# Shaping a minibinder for a fungal A/B barrel protein

How does a small helical protein hold a surface where greasy and charged groups lie side by side? Burying nonpolar side chains is favorable, but a polar group stripped of water needs a new partner. The site here, on a stress-response A/B barrel domain-containing protein from Sordariomycetes, poses this problem across helices, loops and strands.

Target sequence: MPLNRTAPQFILKSLVSTLPRPSNFALKQVNLHLQSIKRLSSYPPSKMSGTRVHRVTMFKLPNPEDQQKLLAAYEQLAKTQSKDGKPYILSLCAGAAADDARAQGYTIVAKSEFASEEDMKYYDTECQAHGELKKTAHGLTLADKPLTVYFSGSPQLSV

The starting binder has 73 residues, forming three helices and a short tail: SMWERVKREFDRLIREMREVSESGAEELAQIYIAFAKYRDSMSGEREKREWEEILVFFGRRVEELIEILRLPI

In silico complex, binder last:
């Protein structure tokens, strides 16, 4: 199986397999066309270097079971994220927000880092592993829309 | 006709998918082409109608996928 699937293409193929039972001929024709479409663009990645991008996403998930499902989905993301067959997310963590009055109802926070805005755009629109996270989050009961911000800056201090 | 509605709906879905993924929109367009060719290969109007209803169902699943992909996470 190709390792280069994007989230939309993978999910679209999965949706085709869920159609009510048409004849075997119809399924074969759809599958043959899908196989012919697998000529994914394999242009080399642009050599555009970029500034490291930091990203924070915060969720208002009041149900503890939903919180655990989302955290498990972030663990899967960390294990399966790839671009051109290689891991590309430079840093990723997620956790339950501590009990703090300033949290304003946010219960889960995820922090990620990318080498460039181009890698973050790939994460947003092409990453299969991120698509699976989005599917999980879509099935959860959020009290409000998630908040996502990203930034570049200094200093970059790690100990 | 139902087929004209299906064509309009897939045109819309391809446009909306393009807003969240160009490669997804290209694949959706190719899937639609395959579906249309299969419909055109049928000789019976009942079979065409049943296929069109399946395509309406598929279109609703694609709409859900687009909403998932729009999630800002």
């Amino acid at each position: 199986m190709p390792l280069n699937r994007t989230a939309p293409q993978f999910i679209l193929k999965s949706l085709v397999s869920t159609l009510p039972r048409p004849s075997n001929f119809a399924l074969k024709q759809v599958n043959l066309h899908l196989q012919s479409i697998k000529r994914l663009s394999s242009y080399p990645p642009s050599k555009m270097s970029g500034t490291r991008v930091h990203r924070v996403t915060m969720f208002k998930l009041p149900n503890p079971e939903d919180q655990q499902k989302l955290l498990a989905a972030y663990e899967q993301l960390a294990k399966t994220q790839s671009k051109d067959g290689k891991p590309y997310i430079l840093s990723l963590c997620a956790g339950a927000a501590a009990d703090d009055a300033r949290a304003q109802g946010y219960t889960i926070v995820a922090k990620s880092e990318f080498a460039s805005e181009e890698d973050m755009k790939y994460y947003d629109t092409e990453c299969q592993a991120h698509g699976e996270l989005k599917k999980t989050a879509h099935g959860l009961t959020l009290a409000d829309k998630p908040l996502t911000v990203y930034f570049s800056g200094s200093p970059q201090l790690s100990v | 006709s139902m087929w004209e509605r299906v064509k309009r709906e897939f045109d819309r879905l391809i446009r909306e998918m393009r807003e969240v993924s160009e490669s997804g929109a290209e694949e959706l367009a190719q899937i639609y082409i395959a579906f249309a060719k299969y419909r055109d290969s049928m000789s019976g109007e009942r079979e065409k109608r049943e296929w069109e209803e399946i395509l309406v169902f598929f279109g609703r699943r694609v709409e859900e996928l687009i909403e998932i992909l729009r999630l800002p996470i």

Every structure and binding outcome described here is computed, not measured. Each design makes replacements in the running best, initially the starting binder, and is compared with it.

## Helix 1 and helix 3

Design 1. Is the Met2→Glu/Glu50→Gln variant predicted to bind more strongly or more weakly than the running best?

Result: Neither, it is about on par. Binder positions 2, in helix 1, and 50, in helix 3, make no lasting contact with the target before or after. The starting binder stays.

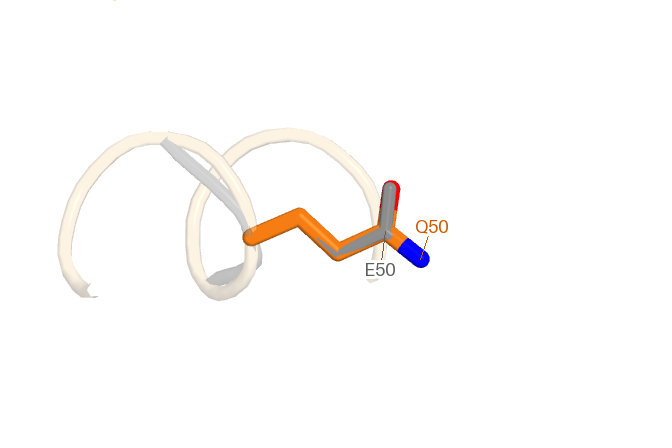
Glu50→Gln, with the old binder overlaid on the new pose and no target residue near enough to draw; close-ups show old side chains gray, new ones orange and target residues blue. Only one of the repeated predictions is pictured each time, with dashes for its possible hydrogen bonds; a bond that most other predictions lack is treated as absent in the text.

Design 2. Does Ile54→Trp/Phe57→Ile, in helix 3, weaken predicted binding?

Result: No, it strengthens it. Ile54 touched only the target's Leu19. Trp54 keeps that contact, reaches target Pro22 and hydrogen-bonds to the backbone of target Pro20. Position 57 gives up Pro20 and just grazes Leu19, while the pose shifts and helix 2 sheds some contacts. Tryptophan's broad ring and NH donor plausibly suit this proline-rich loop, though the replacements are not tested separately. Both carry forward.

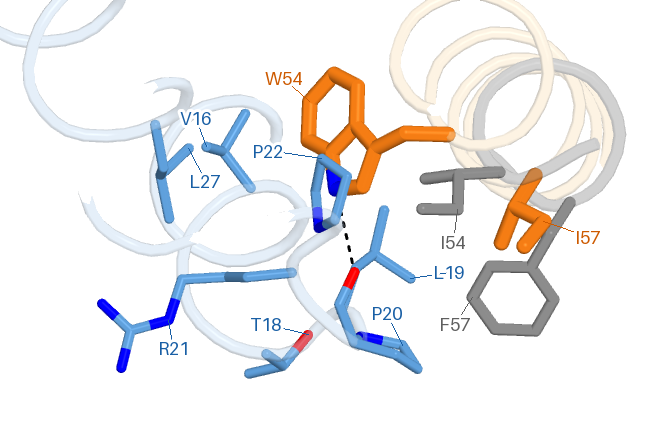
Ile54→Trp/Phe57→Ile beside target Leu19, Pro20, Arg21 and Pro22.

Design 3. Could Ile68→Leu cost the binder some of its modelled grip?

Result: Yes, the grip loosens. Ile68, late in helix 3, rests against the target's Lys134, Lys135 and His138. The leucine variant cannot be placed reliably. Since the two residues are isomers, branching may matter here more than greasiness. Ile68 stays.

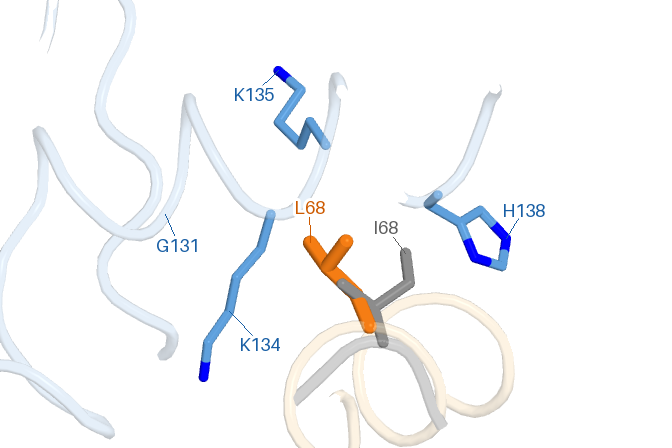
Ile68→Leu near target Lys134, Lys135 and His138.

Design 4. Does Arg61→Glu/Leu65→Gln impair predicted binding?

Result: Yes, it does. Glu61 lies against the target's Leu15 and Leu19, as arginine did. Further along helix 3, Gln65 keeps leucine's contact with target Ile11 but loses Leu12, and the pose shifts. Neither replacement can be blamed alone, and the pair is dropped.

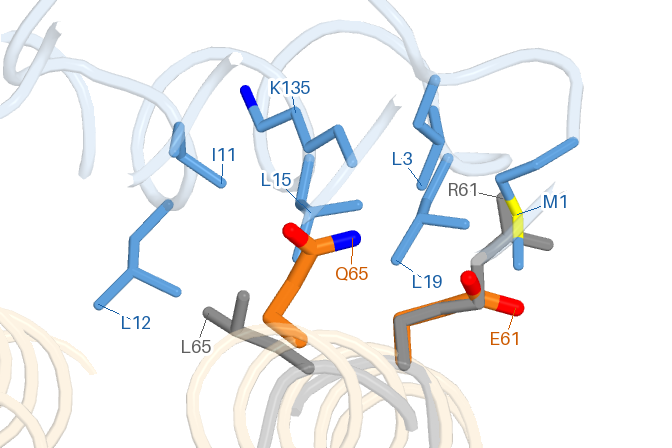
Arg61→Glu/Leu65→Gln with target Ile11, Leu12, Leu15 and Leu19.

## Helix 2 and the tail

Design 5. Is the Glu27→Thr variant expected to be a stronger or weaker binder?

Result: Weaker. From helix 2, Glu27 leans on the target's Gln9 and Leu12. Thr27 holds no steady contact, and the pose moves. Threonine is probably too short to span the gap, and it is not kept.

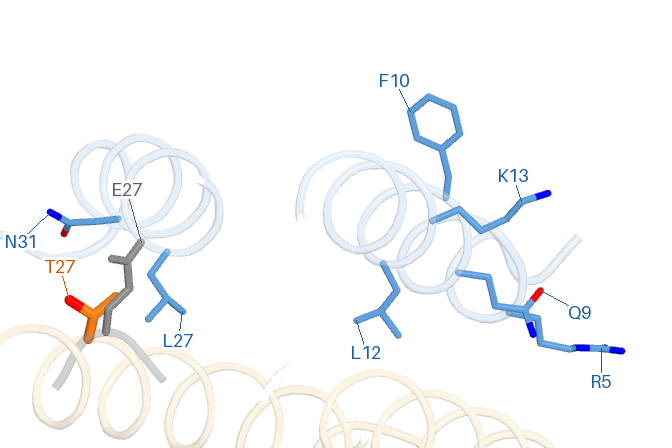
Glu27→Thr facing target Gln9, Leu12 and Lys13.

Design 6. Does Val20→Ile/Glu27→Phe make this a weaker binder in the model?

Result: No, binding is about unchanged. Phe27 adds the target's Lys13 and Leu34 to the contacts glutamate made. In helix 1, Ile20 settles against target Thr125, which valine only brushed, and hydrogen-bonds to it through its own backbone. Losses elsewhere may offset these gains: the binder's Ser21 loses its bond to Thr125 and takes over Ser23's bond to target Glu126, and binder Ile73 leaves target Leu133. Design 2 remains the running best.

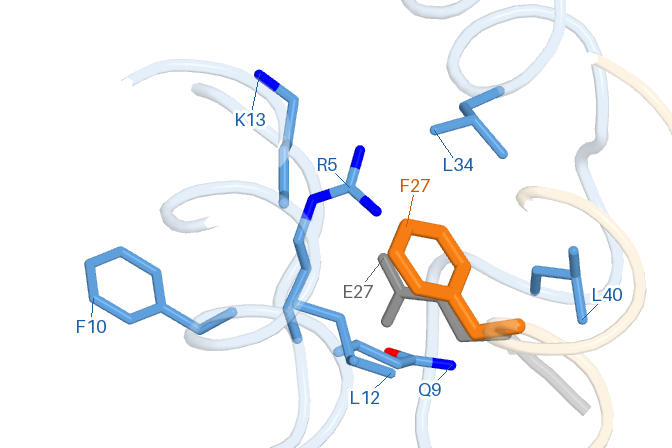
Glu27→Phe among target Gln9, Leu12, Lys13 and Leu34.

Design 7. Could Pro72→Met loosen the predicted grip?

Result: Yes, severely. The backbone of Pro72, in the tail, hydrogen-bonds to the target's strand residue Thr148. With methionine, no dependable pose emerges. Proline's ring restricts the backbone and may hold the tail in a shape that fits. Pro72 stays.

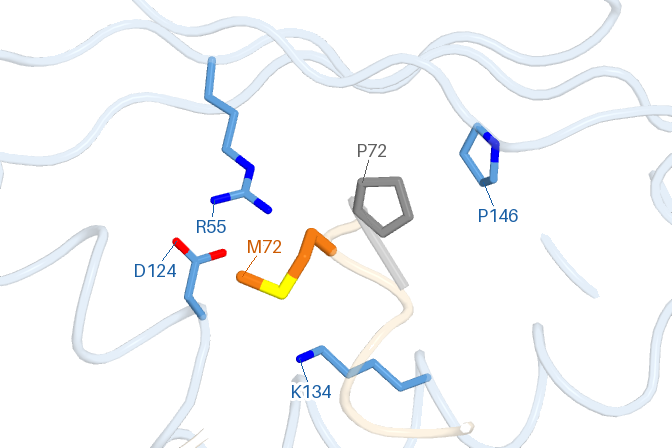
Pro72→Met near target Arg55, Lys134 and Pro146.

## Across the helical face

Design 8. Does Arg61→Ile/Leu69→Ile impair modelled binding?

Result: Yes, greatly. Arg61 lay along the target's Leu15 and Leu19, and Leu69's backbone bonded to target Lys134. The variant's placement is too uncertain to read contacts from. Both replacements put a branch close to the backbone of helix 3, which may fit poorly, but their effects cannot be separated. Neither is kept.

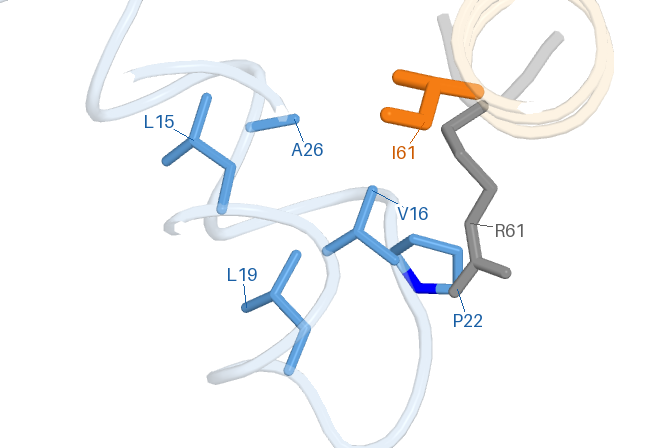
Arg61→Ile near target Leu15, Val16 and Leu19.

Design 9. Is the Val20→Ile/Glu27→Phe/Leu65→Gln variant predicted to be stronger or weaker?

Result: Stronger. Ile20 again engages the target's Thr125, and Phe27 now spreads across target Gln9, Leu12, Lys13, Leu34 and Ile37, a largely nonpolar surface suited to a ring. Gln65 touches target Ile11 but not Leu12, which the binder's Leu28 picks up, as it also does in design 6.

Only Leu65→Gln separates this design from that one, so it helps in this setting, despite belonging to the weaker pair in design 4. Its own contacts do not explain why, though the shifted pose may contribute. All three replacements carry forward.

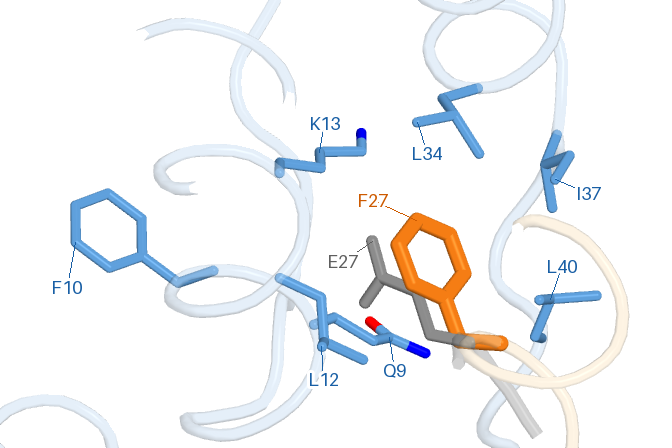
Glu27→Phe against target Gln9, Leu12, Lys13, Leu34 and Ile37.

Design 10. Does Glu50→Gln/Arg61→Glu weaken predicted binding?

Result: No, it strengthens it. Glu50 had no steady partner, whereas Gln50 hydrogen-bonds to the target's Asn24 and touches Phe25. A neutral amide, able to donate as well as accept hydrogen bonds, may suit this loop. Glu61 preserves the contacts with target Leu15 and Leu19. Each replacement appears earlier in a design that brings no gain, so context evidently matters. Both carry forward.

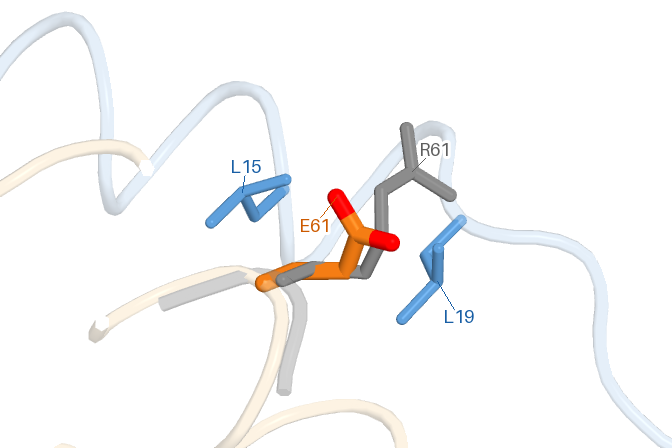
Arg61→Glu beside target Leu15 and Leu19.

## Edges and anchors

Design 11. Could Met2→Glu cost the binder some of its computed grip?

Result: Yes, the grip loosens. Neither residue at position 2 holds on to the target, and the only contact change is a gain, between binder Met17 and target Leu12. The contacts do not explain this outcome. Met2 stays.

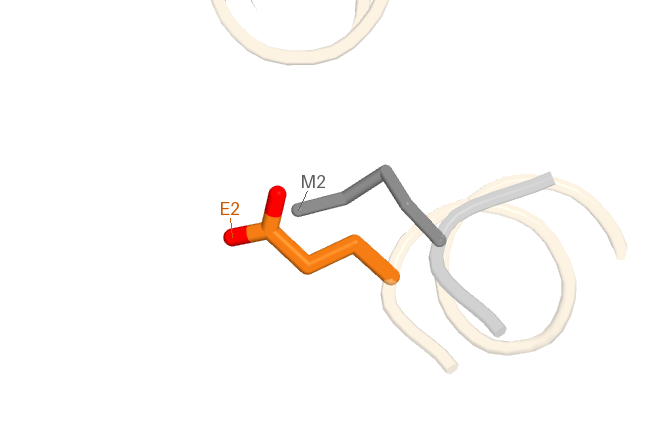
Met2→Glu, with no target residue near enough to draw.

Design 12. Does Glu22→Arg impair predicted binding?

Result: Yes, sharply. Glu22, at the start of helix 2, skims the target's Glu126, so a positive charge might seem attractive. Yet Arg22 only skims Glu126 and target Ser41. The pose shifts, and the binder's Tyr38 loses its hold on target Ala26, Leu27 and Val30. That distant disruption may account for the loss. Glu22 stays.

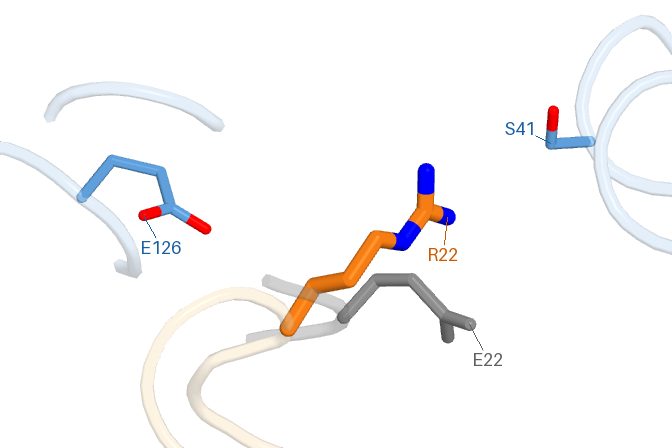
Glu22→Arg near target Ser41 and Glu126, with the old binder overlaid on the new pose.

Design 13. Is the Phe27→Asn/Ile57→Gln variant expected to bind more strongly or more weakly?

Result: Far more weakly. Asn27 abandons the target's Gln9 and Leu12 and touches only Ile37, while binder Ile20 loses its bond to target Thr125. Gln57 grazes target Leu19, as isoleucine did. Together with design 5, this suggests that short polar residues serve position 27 poorly, although Gln57 may share the blame. Both are dropped.

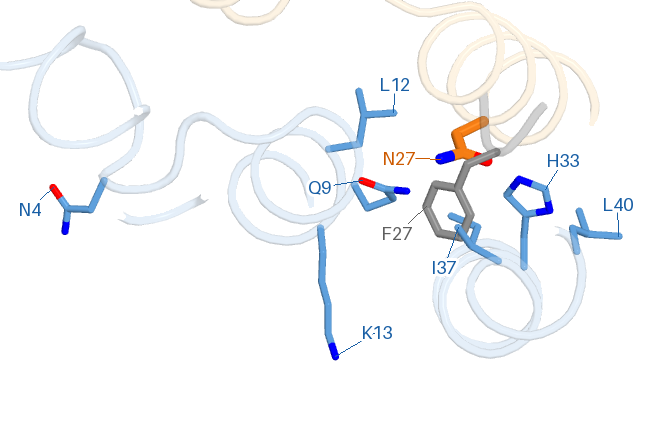
Phe27→Asn with target Gln9, Leu12, Lys13 and Ile37.

Design 14. Does Gln50→Glu/Ile73→Val make this a weaker binder in the model?

Result: Yes, much weaker. Glu50 loses the target's Asn24 and Phe25. At the tip of the tail, Val73 keeps the backbone bonds to target Arg55 and His130 and still touches Phe59 and Leu133, but no longer reaches Thr57, Lys134 or Pro146. Valine, one carbon smaller, probably underfills this pocket. Either loss could matter, and neither replacement is kept.

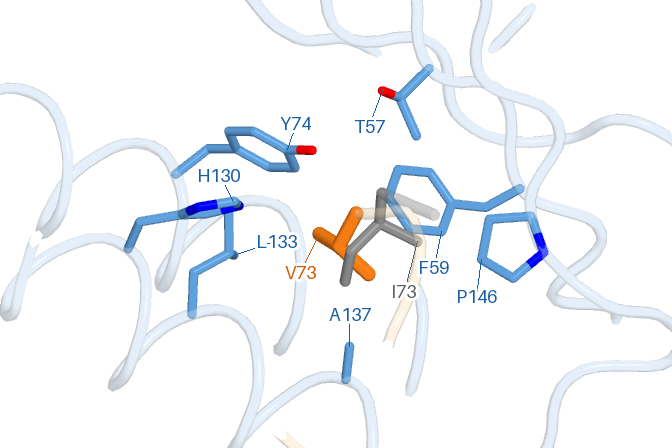
Ile73→Val among target Thr57, Phe59, His130, Leu133 and Pro146.

Design 15. Could Lys37→Arg/Tyr38→Leu/Glu64→Asp loosen the predicted grip?

Result: Yes, it loosens. In helix 2, Tyr38 hydrogen-bonded to the backbone of the target's Ala26 and leaned on Leu27 and Val30. Leu38, lacking a hydroxyl, simply touches target Ala26 and Gln29. Arg37 brushes target His33 as lysine did, and the shorter Asp64 loses a faint contact with target His138. Losing the tyrosine is a plausible cause, but it is not isolated. All three are dropped.

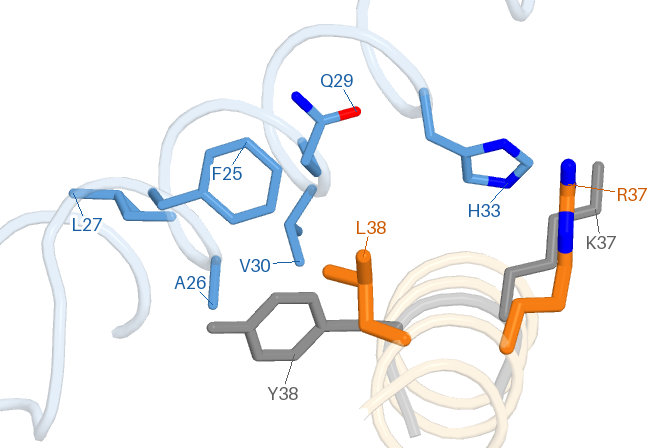
Tyr38→Leu/Lys37→Arg beside target Ala26, Leu27, Gln29, Val30 and His33.

## Within and between the helices

Design 16. Does Gly59→Leu impair modelled binding?

Result: No, it improves it. Position 59 makes no steady target contact with either residue, yet binder Met17 gains target Leu12 and binder Tyr38 gains target Phe25. Leucine favors a helix much more than glycine does, so it may act indirectly by steadying helix 3. Leu59 carries forward.

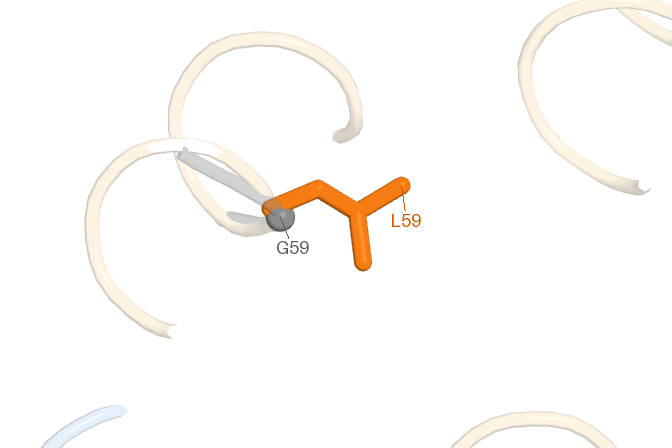
Gly59→Leu, with no target residue near enough to draw.

Design 17. Is the Tyr38→Phe/Ile68→Tyr variant predicted to be stronger or weaker?

Result: Far weaker, and no trustworthy pose is found. Phe38 lacks the hydroxyl available for bonding to the target's Ala26 backbone. Tyr68 brings a large ring where isoleucine fitted against target Lys134, Lys135 and His138. Either could be responsible, and both are dropped.

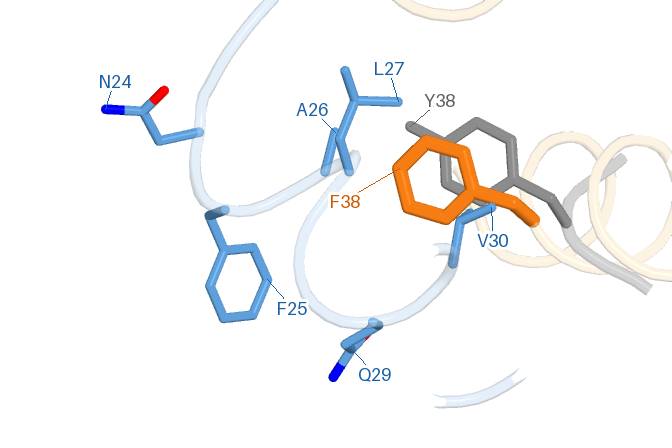
Tyr38→Phe near target Phe25, Ala26, Leu27 and Val30.

Design 18. Does Ile31→Val/Leu71→Val weaken expected binding?

Result: Yes, greatly. In helix 2, Val31 retains the target's Leu34 but loses Val16. In the tail, Val71 keeps its backbone bond to target Lys134 but no longer nestles against that residue or His138. Binder Glu64 also loses its hydrogen bond to His138. Both valines seem too small, though their shares of the loss are unknown. Neither is kept.

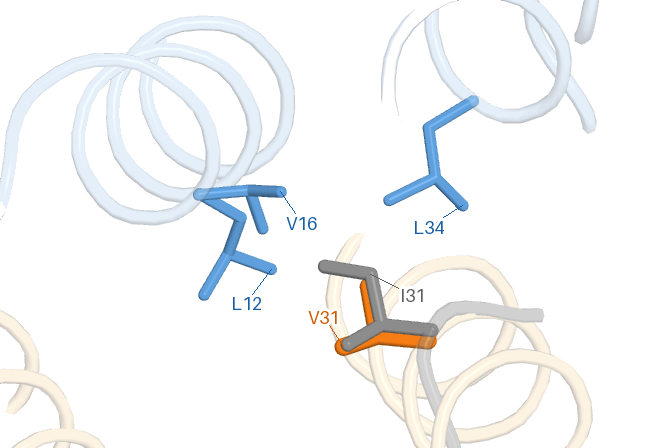
Ile31→Val with target Leu12, Val16 and Leu34.

Design 19. Could Gly24→Leu/Arg70→Gln cost the binder some of its predicted grip?

Result: Yes, a great deal, and the variant cannot be placed with confidence. Gly24, in helix 2, lightly touches the target's Pro8 and Leu12, whereas Arg70, ending helix 3, has no steady partner. Leucine may crowd a gap that glycine fits, though an effect of Gln70 cannot be excluded. Both are dropped.

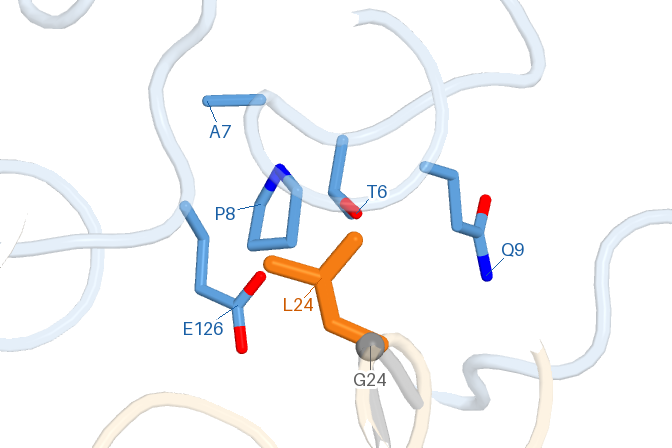
Gly24→Leu near target Pro8, Gln9 and Glu126, with the variant overlaid on the earlier pose.

## The whole interface

Design 16 is the best overall, carrying Val20→Ile/Glu27→Phe/Glu50→Gln/Ile54→Trp/Phe57→Ile/Gly59→Leu/Arg61→Glu/Leu65→Gln. It is predicted to bind far better than the starting binder, with a confidently modelled interface.

Its sequence: SMWERVKREFDRLIREMREISESGAEFLAQIYIAFAKYRDSMSGEREKRQWEEWLVIFLREVEEQIEILRLPI

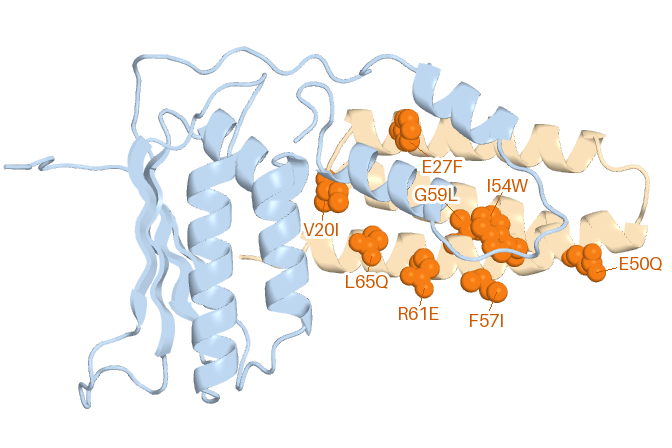
The final complex, with the target pale blue, the binder pale orange and side chains that differ from the start as orange spheres.

The predictions favor broad nonpolar coverage of the target's helices from Pro8 to Ile37, supplied by the binder's Phe27, Leu28, Ile31, Phe35 and Phe58. At the target loop from Leu19 to Leu27, they favor aromatics that can also donate a hydrogen bond, the binder's Trp54 and Tyr38, with neutral Gln50 alongside. Binder positions 61 and 65 accept long polar side chains in the right company, and position 59 prefers leucine to glycine even without a steady contact.

Around the target's strands and its Lys134 and His138, the predictions favor a close fit by the binder's Ile68, Leu69, Leu71, Pro72 and Ile73, supported by backbone hydrogen bonds. Single replacements argue against leucine at binder position 68, methionine at 72, threonine at 27, arginine at 22 and glutamate at 2. Combined replacements suggest, less firmly, avoiding smaller side chains at 31, 71 and 73, bulk at 24, and loss of the hydroxyl at 38.